# Editing a minibinder against a winged helix-turn-helix protein

The target is a winged helix-turn-helix domain-containing protein from Alphaproteobacteria.

Target sequence, possibly a single domain of the protein: MLRRQESDYSRRKRVGVTYRFGGWKLRTKTRELHSPRGEAVRLTKVEHALLVAFLDKPQIPLAREHLLQSTRIHEDIFDRSIDVQILRLRKKLELDASSPRMILTQRGRGYVFALPVERD

Starting binder sequence: STARLRALYREYMRLFIEILYWLELGDYDIAEEVFERAQVVLEELQEEAKKHEEEAKEDEDLEDLLMEIGDLAEIHREMYAKVRRRRREAANQ

All structures and binding effects here are computed predictions, with no experimental test behind them.

## L to I at position 20, E to H at position 63, E to Q at position 68

Binder L20 rests against target L87, and binder E63 forms a salt bridge with target R42. Binder E68 pairs with target R80 and R88 and hydrogen-bonds to Q85. What happens when the leucine changes shape and both acids are replaced?

The variant ranks far lower than the starting design and has no reliably modelled placement. Losing acids that face arginines is a plausible cause, though the edits cannot be judged separately.

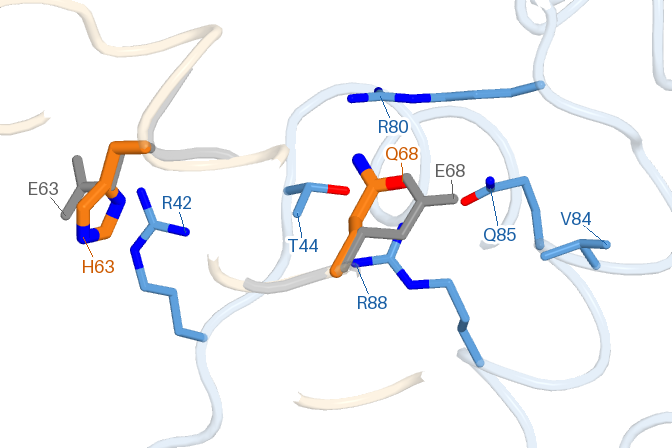
E to Q at position 68 and E to H at position 63, overlaid on the earlier pose, with old side chains gray, new ones orange and target residues, including R42, R80 and R88, blue. The close-ups each come from a single predicted structure, whose polar contacts are dashed; the text goes by what most predictions agree on, which may be fewer bonds.

## R to H at position 10, E to K at position 68, E to A at position 78

Binder R10 pairs with target D79, binder E68 with target R80 and R88, and binder E78 with target K91. How do histidine, lysine and alanine fare in their places?

The modelled interaction gets much weaker, and no dependable binding arrangement emerges. Binder K68 would put a positive charge beside the target's arginines, so repulsion may add to the loss of salt bridges.

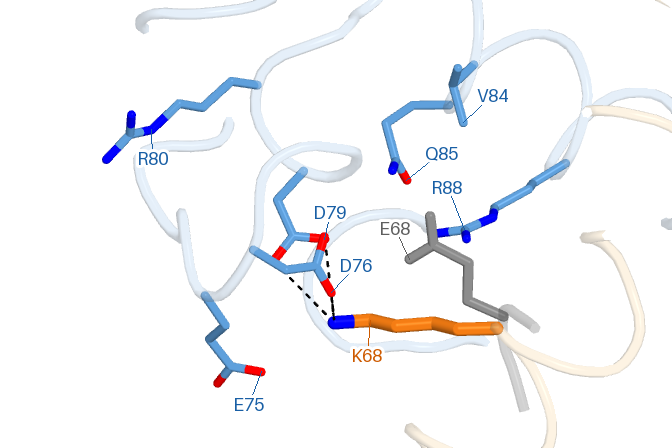
E to K at position 68, near target R80, Q85 and R88.

## L to D at position 20, L to F at position 65, E to Q at position 68

Binder L20 and L65 touch target L87 and F78, respectively, while binder E68 engages target R80, Q85 and R88. What follows from an acid at 20, an aromatic ring at 65 and an amide at 68?

This variant underperforms badly in silico, so the starting design stays. Its position on the target is uncertain. A charge beside target L87, extra bulk and the neutralized glutamate could each contribute.

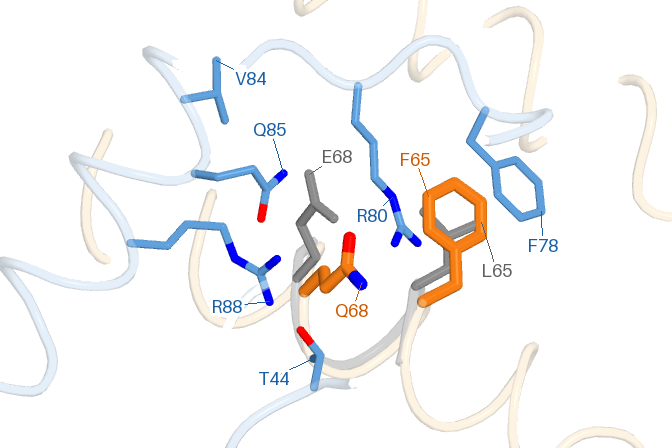
E to Q at position 68 and L to F at position 65, overlaid on the earlier pose near target F78, R80 and R88.

## E to D at position 78

Binder E78, in the third helix, makes a salt bridge with target K91. Does shortening this acid matter?

The edit is predicted to improve binding, and the variant becomes the best design so far. Binder D78 has no lasting target contact, and binder E68 stops packing against target R80. These losses do not explain the gain.

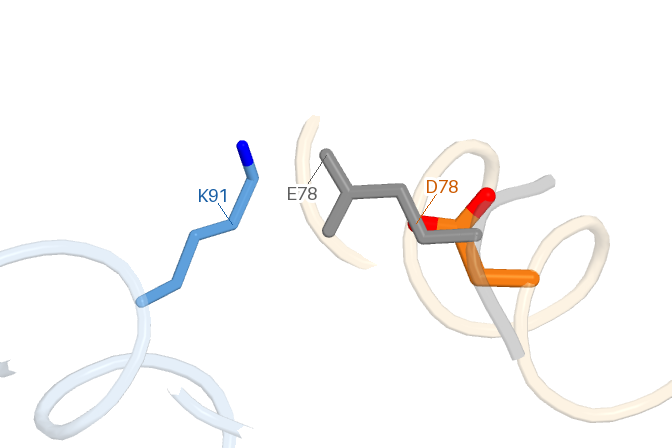
E to D at position 78, with target K91.

## Y to R at position 9

In the best design so far, Y9 in the binder's first helix only grazes target R80 and Q85. What does arginine do here?

The variant ranks higher, and the edit is carried forward. Binder R9 forms a salt bridge with target D76, suggesting that a long, positive side chain finds a polar partner more readily than the ring does.

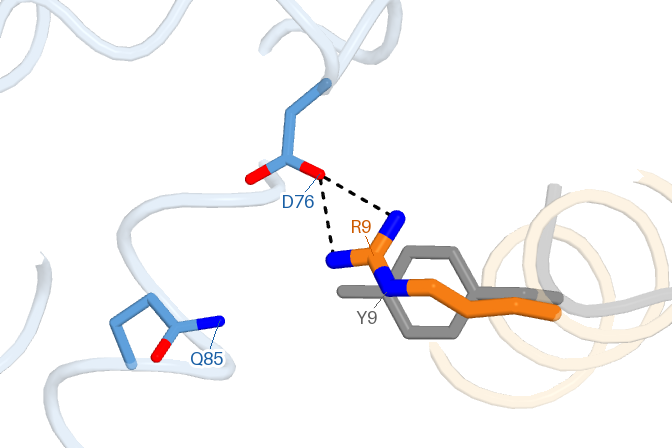
Y to R at position 9, with target D76 and Q85.

## D to R at position 27, E to D at position 74, I to L at position 75

Binder D27 lies in a loop with no stable target contact. Binder E74 pairs with target K91, and binder I75 sits against target L87, R88 and K91. How does a charge reversal in the loop combine with two conservative edits?

The combination outperforms the best design so far in silico, and all three edits are kept. Binder R27 still has no steady partner, binder D74 retains the bridge to target K91, and binder L75 touches target L87 and K91 but not R88. The contacts do not reveal which edit helps.

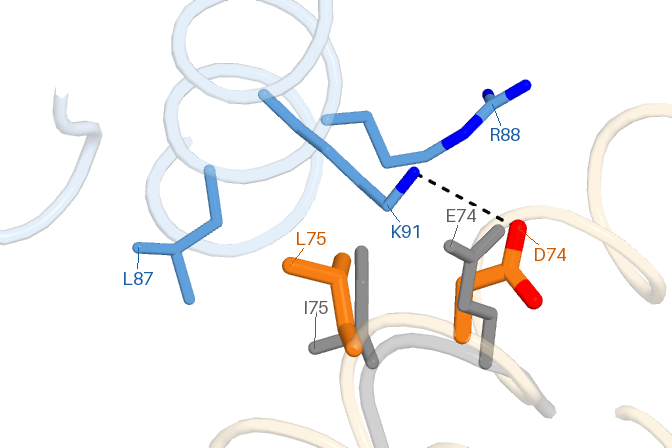
I to L at position 75 and E to D at position 74, beside target L87, R88 and K91.

## L to K at position 75

Binder L75 nestles against target L87 and K91. How does lysine compare?

It is predicted to impair binding severely, leaving no trustworthy model of the complex. The likely problem is a positive charge in a nonpolar contact that is already bordered by basic target residues.

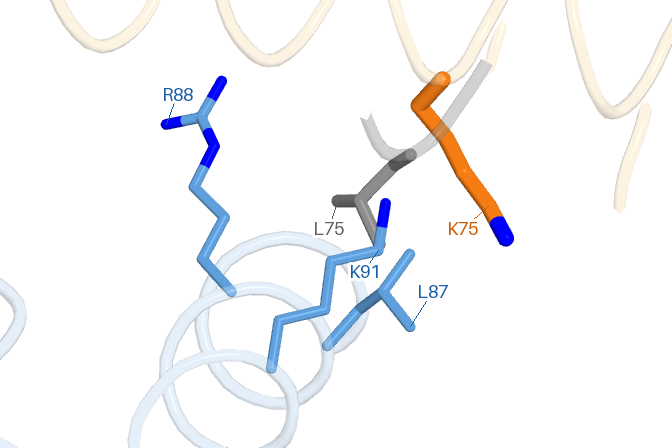
L to K at position 75, beside target L87, R88 and K91.

## L to I at position 8, R to H at position 9, E to A at position 47

Binder L8 and E47 have no regular target partners, while binder R9 now hydrogen-bonds to the backbone of target I77. What comes of editing all three?

The ranking is essentially unchanged, and the edits are not kept. None of the new residues holds a target contact. Binder E63 gains packing against target R42, and binder E68 loses its hydrogen bond to target Q85. The arginine's backbone bond appears dispensable, unless other changes offset its loss.

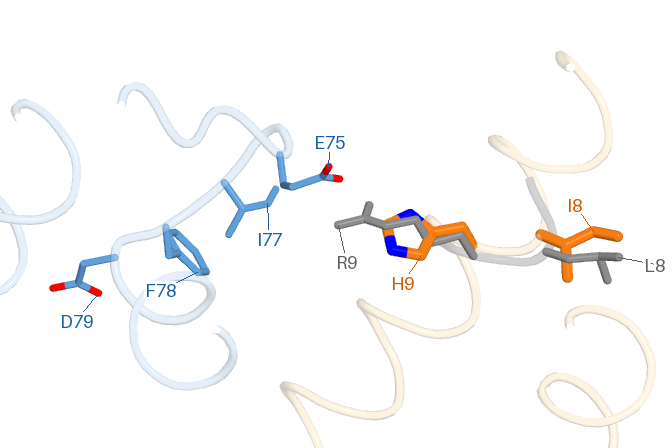
R to H at position 9 and L to I at position 8, with target I77, F78 and D79.

## E to R at position 58

E58, in the binder's second helix, makes no consistent contact with the target. Does reversing its charge have an effect?

The variant ranks about level with the best design so far, which stays. Binder R58 finds no partner either, probably explaining the indifference.

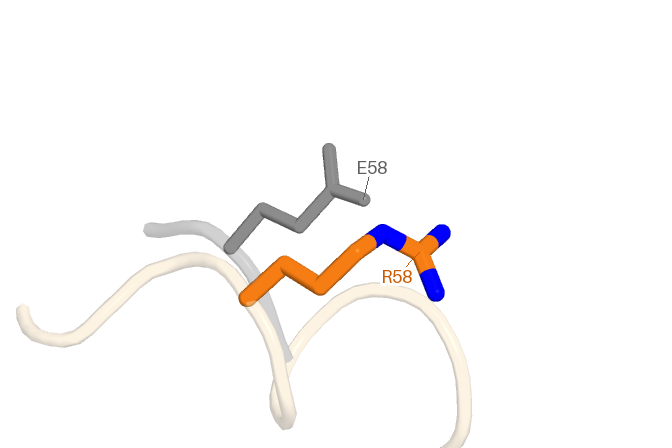
E to R at position 58, with no target residue near enough to draw.

## L to I at position 75

Binder L75 contacts target L87 and K91. What if it returns to the starting isoleucine?

The modelled interaction is about as strong, and leucine is retained. Binder I75 adds contact with target R88, and binder E63 gains packing against target R42. Either hydrophobic shape seems to fit, so leucine alone is unlikely to explain the earlier three-edit gain.

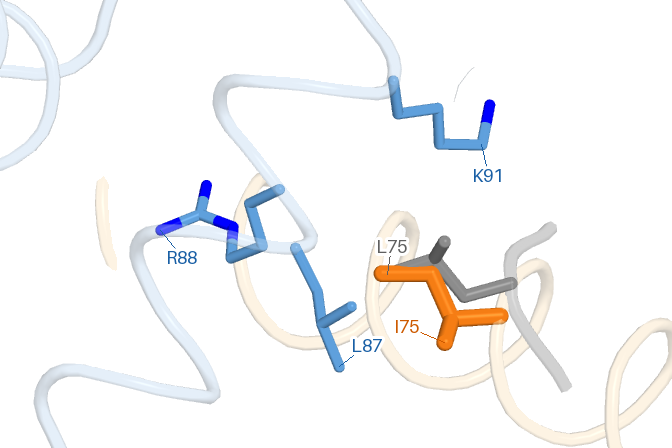
L to I at position 75, beside target L87, R88 and K91.

## E to D at position 68

Binder E68 hydrogen-bonds to target Q85 and lies along target R88, forming a salt bridge. What happens with the same charge on a shorter side chain?

The variant ranks far lower. Binder D68 keeps the bridge but loses the packing and the hydrogen bond. Elsewhere, binder L20 and D71 lose packing against target L87 and R88, respectively, and binder D74 loses its bridge to target K91. Binder R9 approaches the like-charged target R88, while binder D64 gains contacts with target R31 and K45. Charge alone appears insufficient: glutamate's reach may keep the surrounding interface aligned.

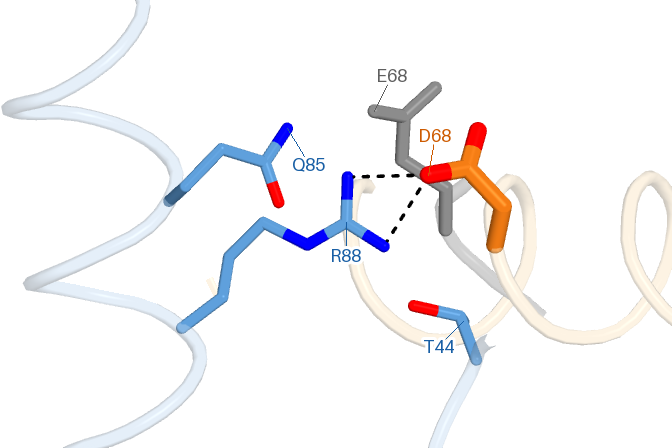
E to D at position 68, near target T44, Q85 and R88.

## D to M at position 64

Binder D64 touches target T44 and hydrogen-bonds to the backbone of target K45. How does methionine fare at this spot?

The modelled interaction gets much weaker, with no convincing placement for the binder. Aspartate readily accepts a hydrogen bond from a backbone NH, and the longer, nonpolar methionine probably matches neither that chemistry nor the fit.

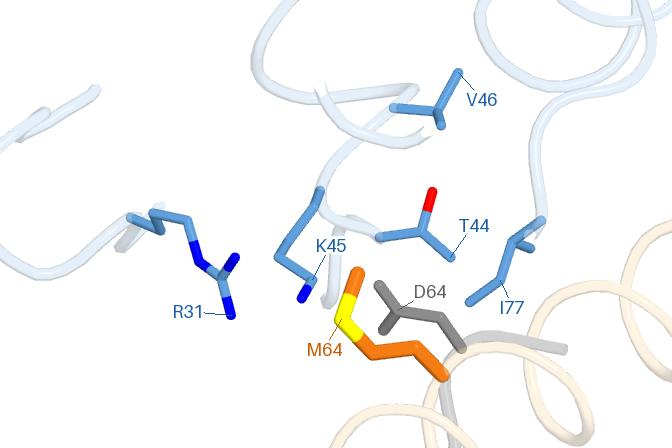
D to M at position 64, overlaid on the earlier pose near target R31, T44 and K45.

## E to Y at position 63, E to Q at position 68, D to L at position 74

Binder E63, E68 and D74 form salt bridges with target R42, R88 and K91, respectively. What is the effect of making all three neutral?

The variant underperforms by a wide margin in silico, and its contacts cannot be assigned reliably. Lost charge pairing along the third helix is a reasonable explanation. Glutamine at 68 again comes with other edits, so its own share is unknown.

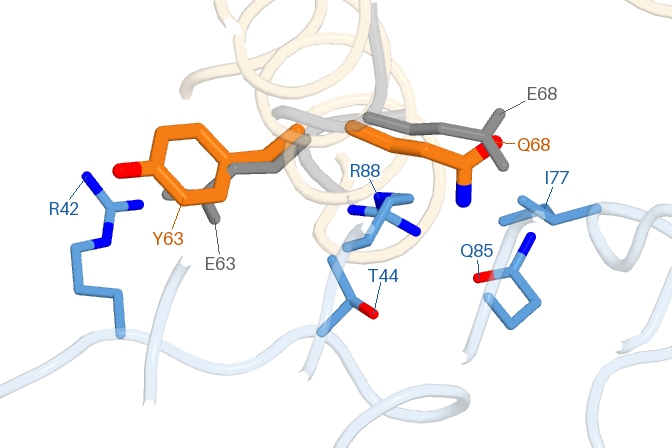
E to Q at position 68 and E to Y at position 63, overlaid on the earlier pose near target R42, Q85 and R88.

## I to A at position 17, E to D at position 63, L to M at position 72

Binder I17 leans on target S81, binder E63 pairs with target R42, and binder L72 just brushes target V84. What results from shortening the first two and lengthening the third?

Together the edits are predicted to impair binding. Binder A17 touches target R80 instead, binder D63 keeps its bridge, and binder M72 meets target V84 and R88. Target R88 loses packing with binder D71, target K91 switches its bridge from binder D74 to D78, and binder D64 gains a bridge to target R31. The new contacts may not make up for those displaced, but no single edit can be blamed.

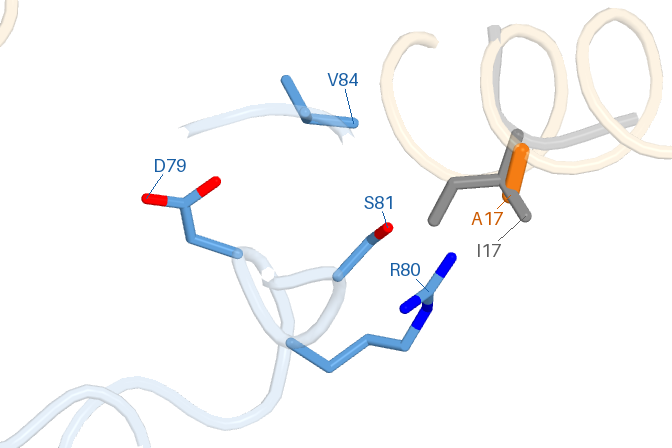
I to A at position 17, near target R80, S81 and V84.

## E to A at position 60, D to P at position 64, E to L at position 68

Binder E60 contacts target R31 and K45, binder D64 contacts target T44 and K45, and binder E68 contacts target Q85 and R88. How does the design respond to nonpolar residues at these sites?

It ranks far lower, and the prediction settles on no clear arrangement. The edits remove side chains that make salt bridges and hydrogen bonds, and proline may also distort the helix.

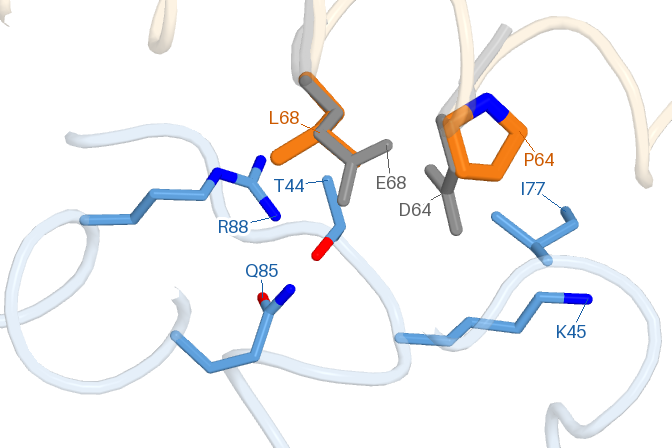
E to L at position 68 and D to P at position 64, overlaid on the earlier pose near target T44, K45, Q85 and R88.

## D to S at position 74

Binder D74 lies against target K91 and pairs with its charge. What changes with a small, neutral serine?

Predicted binding stays about the same, and aspartate remains in place. Binder S74 hydrogen-bonds to target K91, while binder E60 loses packing against target K45. A neutral polar partner seems sufficient at position 74.

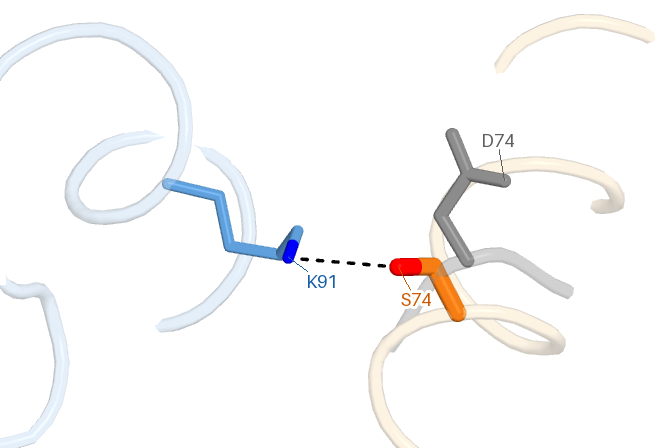
D to S at position 74, with target K91.

## M to H at position 13

M13, in the binder's first helix, presses against target V84. How does histidine perform there?

The modelled interaction gets weaker. Binder H13 still touches target V84 and binder E63 gains packing against target R42, but binder E68 loses its hydrogen bond to target Q85. A rigid, polar ring probably suits the valine less well than flexible methionine does.

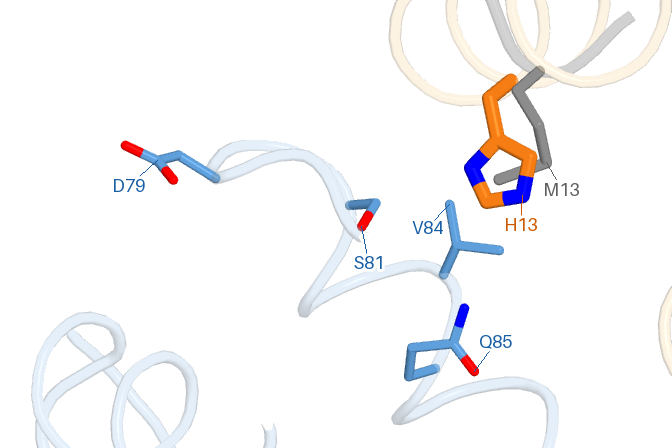
M to H at position 13, near target S81, V84 and Q85.

## F to L at position 16

Binder F16 spans target V84 and L87. What happens with a smaller hydrophobic side chain?

The variant underperforms in silico. Binder L16 reaches target V84 but no longer L87, suggesting that the ring's breadth helps cover this nonpolar patch.

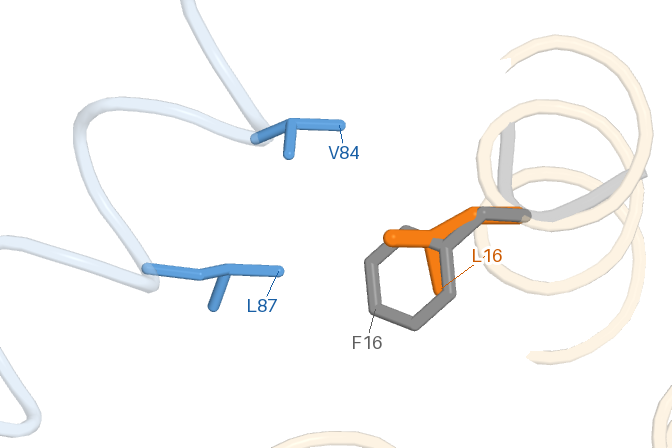
F to L at position 16, with target V84 and L87.

## E to D at position 63, D to E at position 64, L to Q at position 75

Binder E63 pairs with target R42, binder D64 meets target T44 and the K45 backbone, and binder L75 touches target L87 and K91. What if the acids trade lengths and the leucine becomes polar?

The variant ranks far lower and is set aside. Binder D63 keeps its bridge, and binder E64 keeps the backbone bond while adding a bridge to target R31. Binder Q75, however, only skims target L87 and R88. Binder D78 gains a bridge to target K91, but binder E60 and D71 lose packing and binder E68 loses its bond to target Q85. Poorer hydrophobic contact at 75 would fit the lysine result, though the altered acids may also contribute.

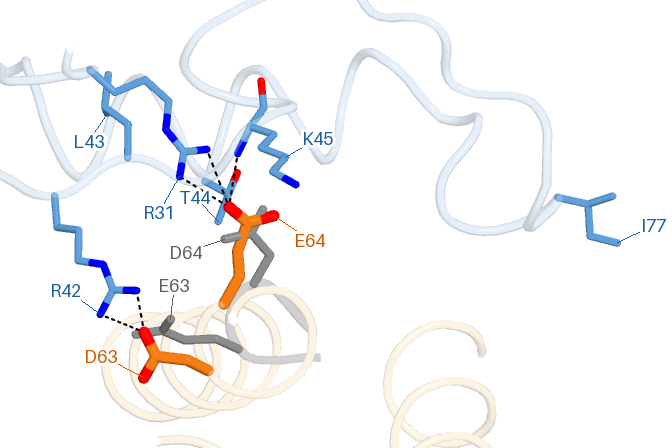
D to E at position 64 and E to D at position 63, near target R31, R42, T44 and K45.

## The final design and what the target favors

The best design overall carries Y to R at position 9, D to R at position 27, E to D at position 74, I to L at position 75 and E to D at position 78. It ranks far higher than the start, and its interface is predicted with confidence.

Final binder sequence: STARLRALRREYMRLFIEILYWLELGRYDIAEEVFERAQVVLEELQEEAKKHEEEAKEDEDLEDLLMEIGDLADLHRDMYAKVRRRRREAANQ

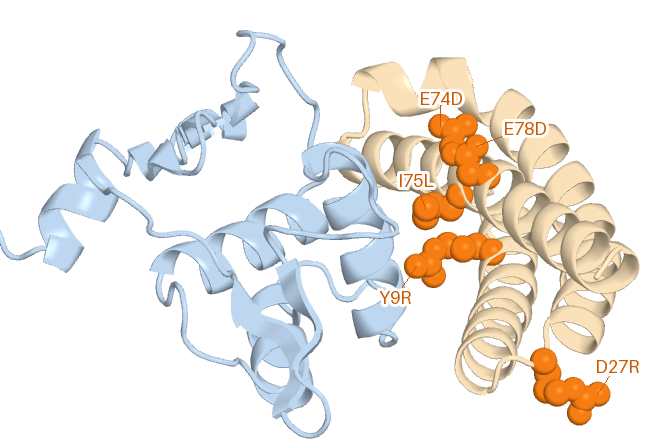
The final complex, with the target pale blue, the binder pale orange and side chains that differ from the start as orange spheres.

The predictions favor an acidic third helix facing the target's basic residues. Single edits make the clearest case for binder E68, which reaches target Q85 and R88, and binder D64, which bonds to the backbone of target K45. Binder E60, D61 and E63 pair with target R31, K45 and R42, respectively, and binder D71 with target R88 and K92, although no variant isolates their value.

They also favor hydrophobic cover for target V84 and L87: methionine at binder position 13, the broad ring of phenylalanine at 16, and leucine or isoleucine at 75. Binder I17, L20 and M67 supply further packing.

Other binder positions allow more freedom. Arginine ranks above tyrosine at 9, though a variant with histidine there holds level. Aspartate and serine both serve at 74, either charge is tolerated at 58, and aspartate ranks above glutamate at 78 despite giving up a salt bridge.

The models argue against shortening binder E68, putting methionine at 64, or stripping several acids from the third helix at once. They likewise disfavor a smaller side chain at 16 and charged or polar residues in the hydrophobic contacts at 13 and 75.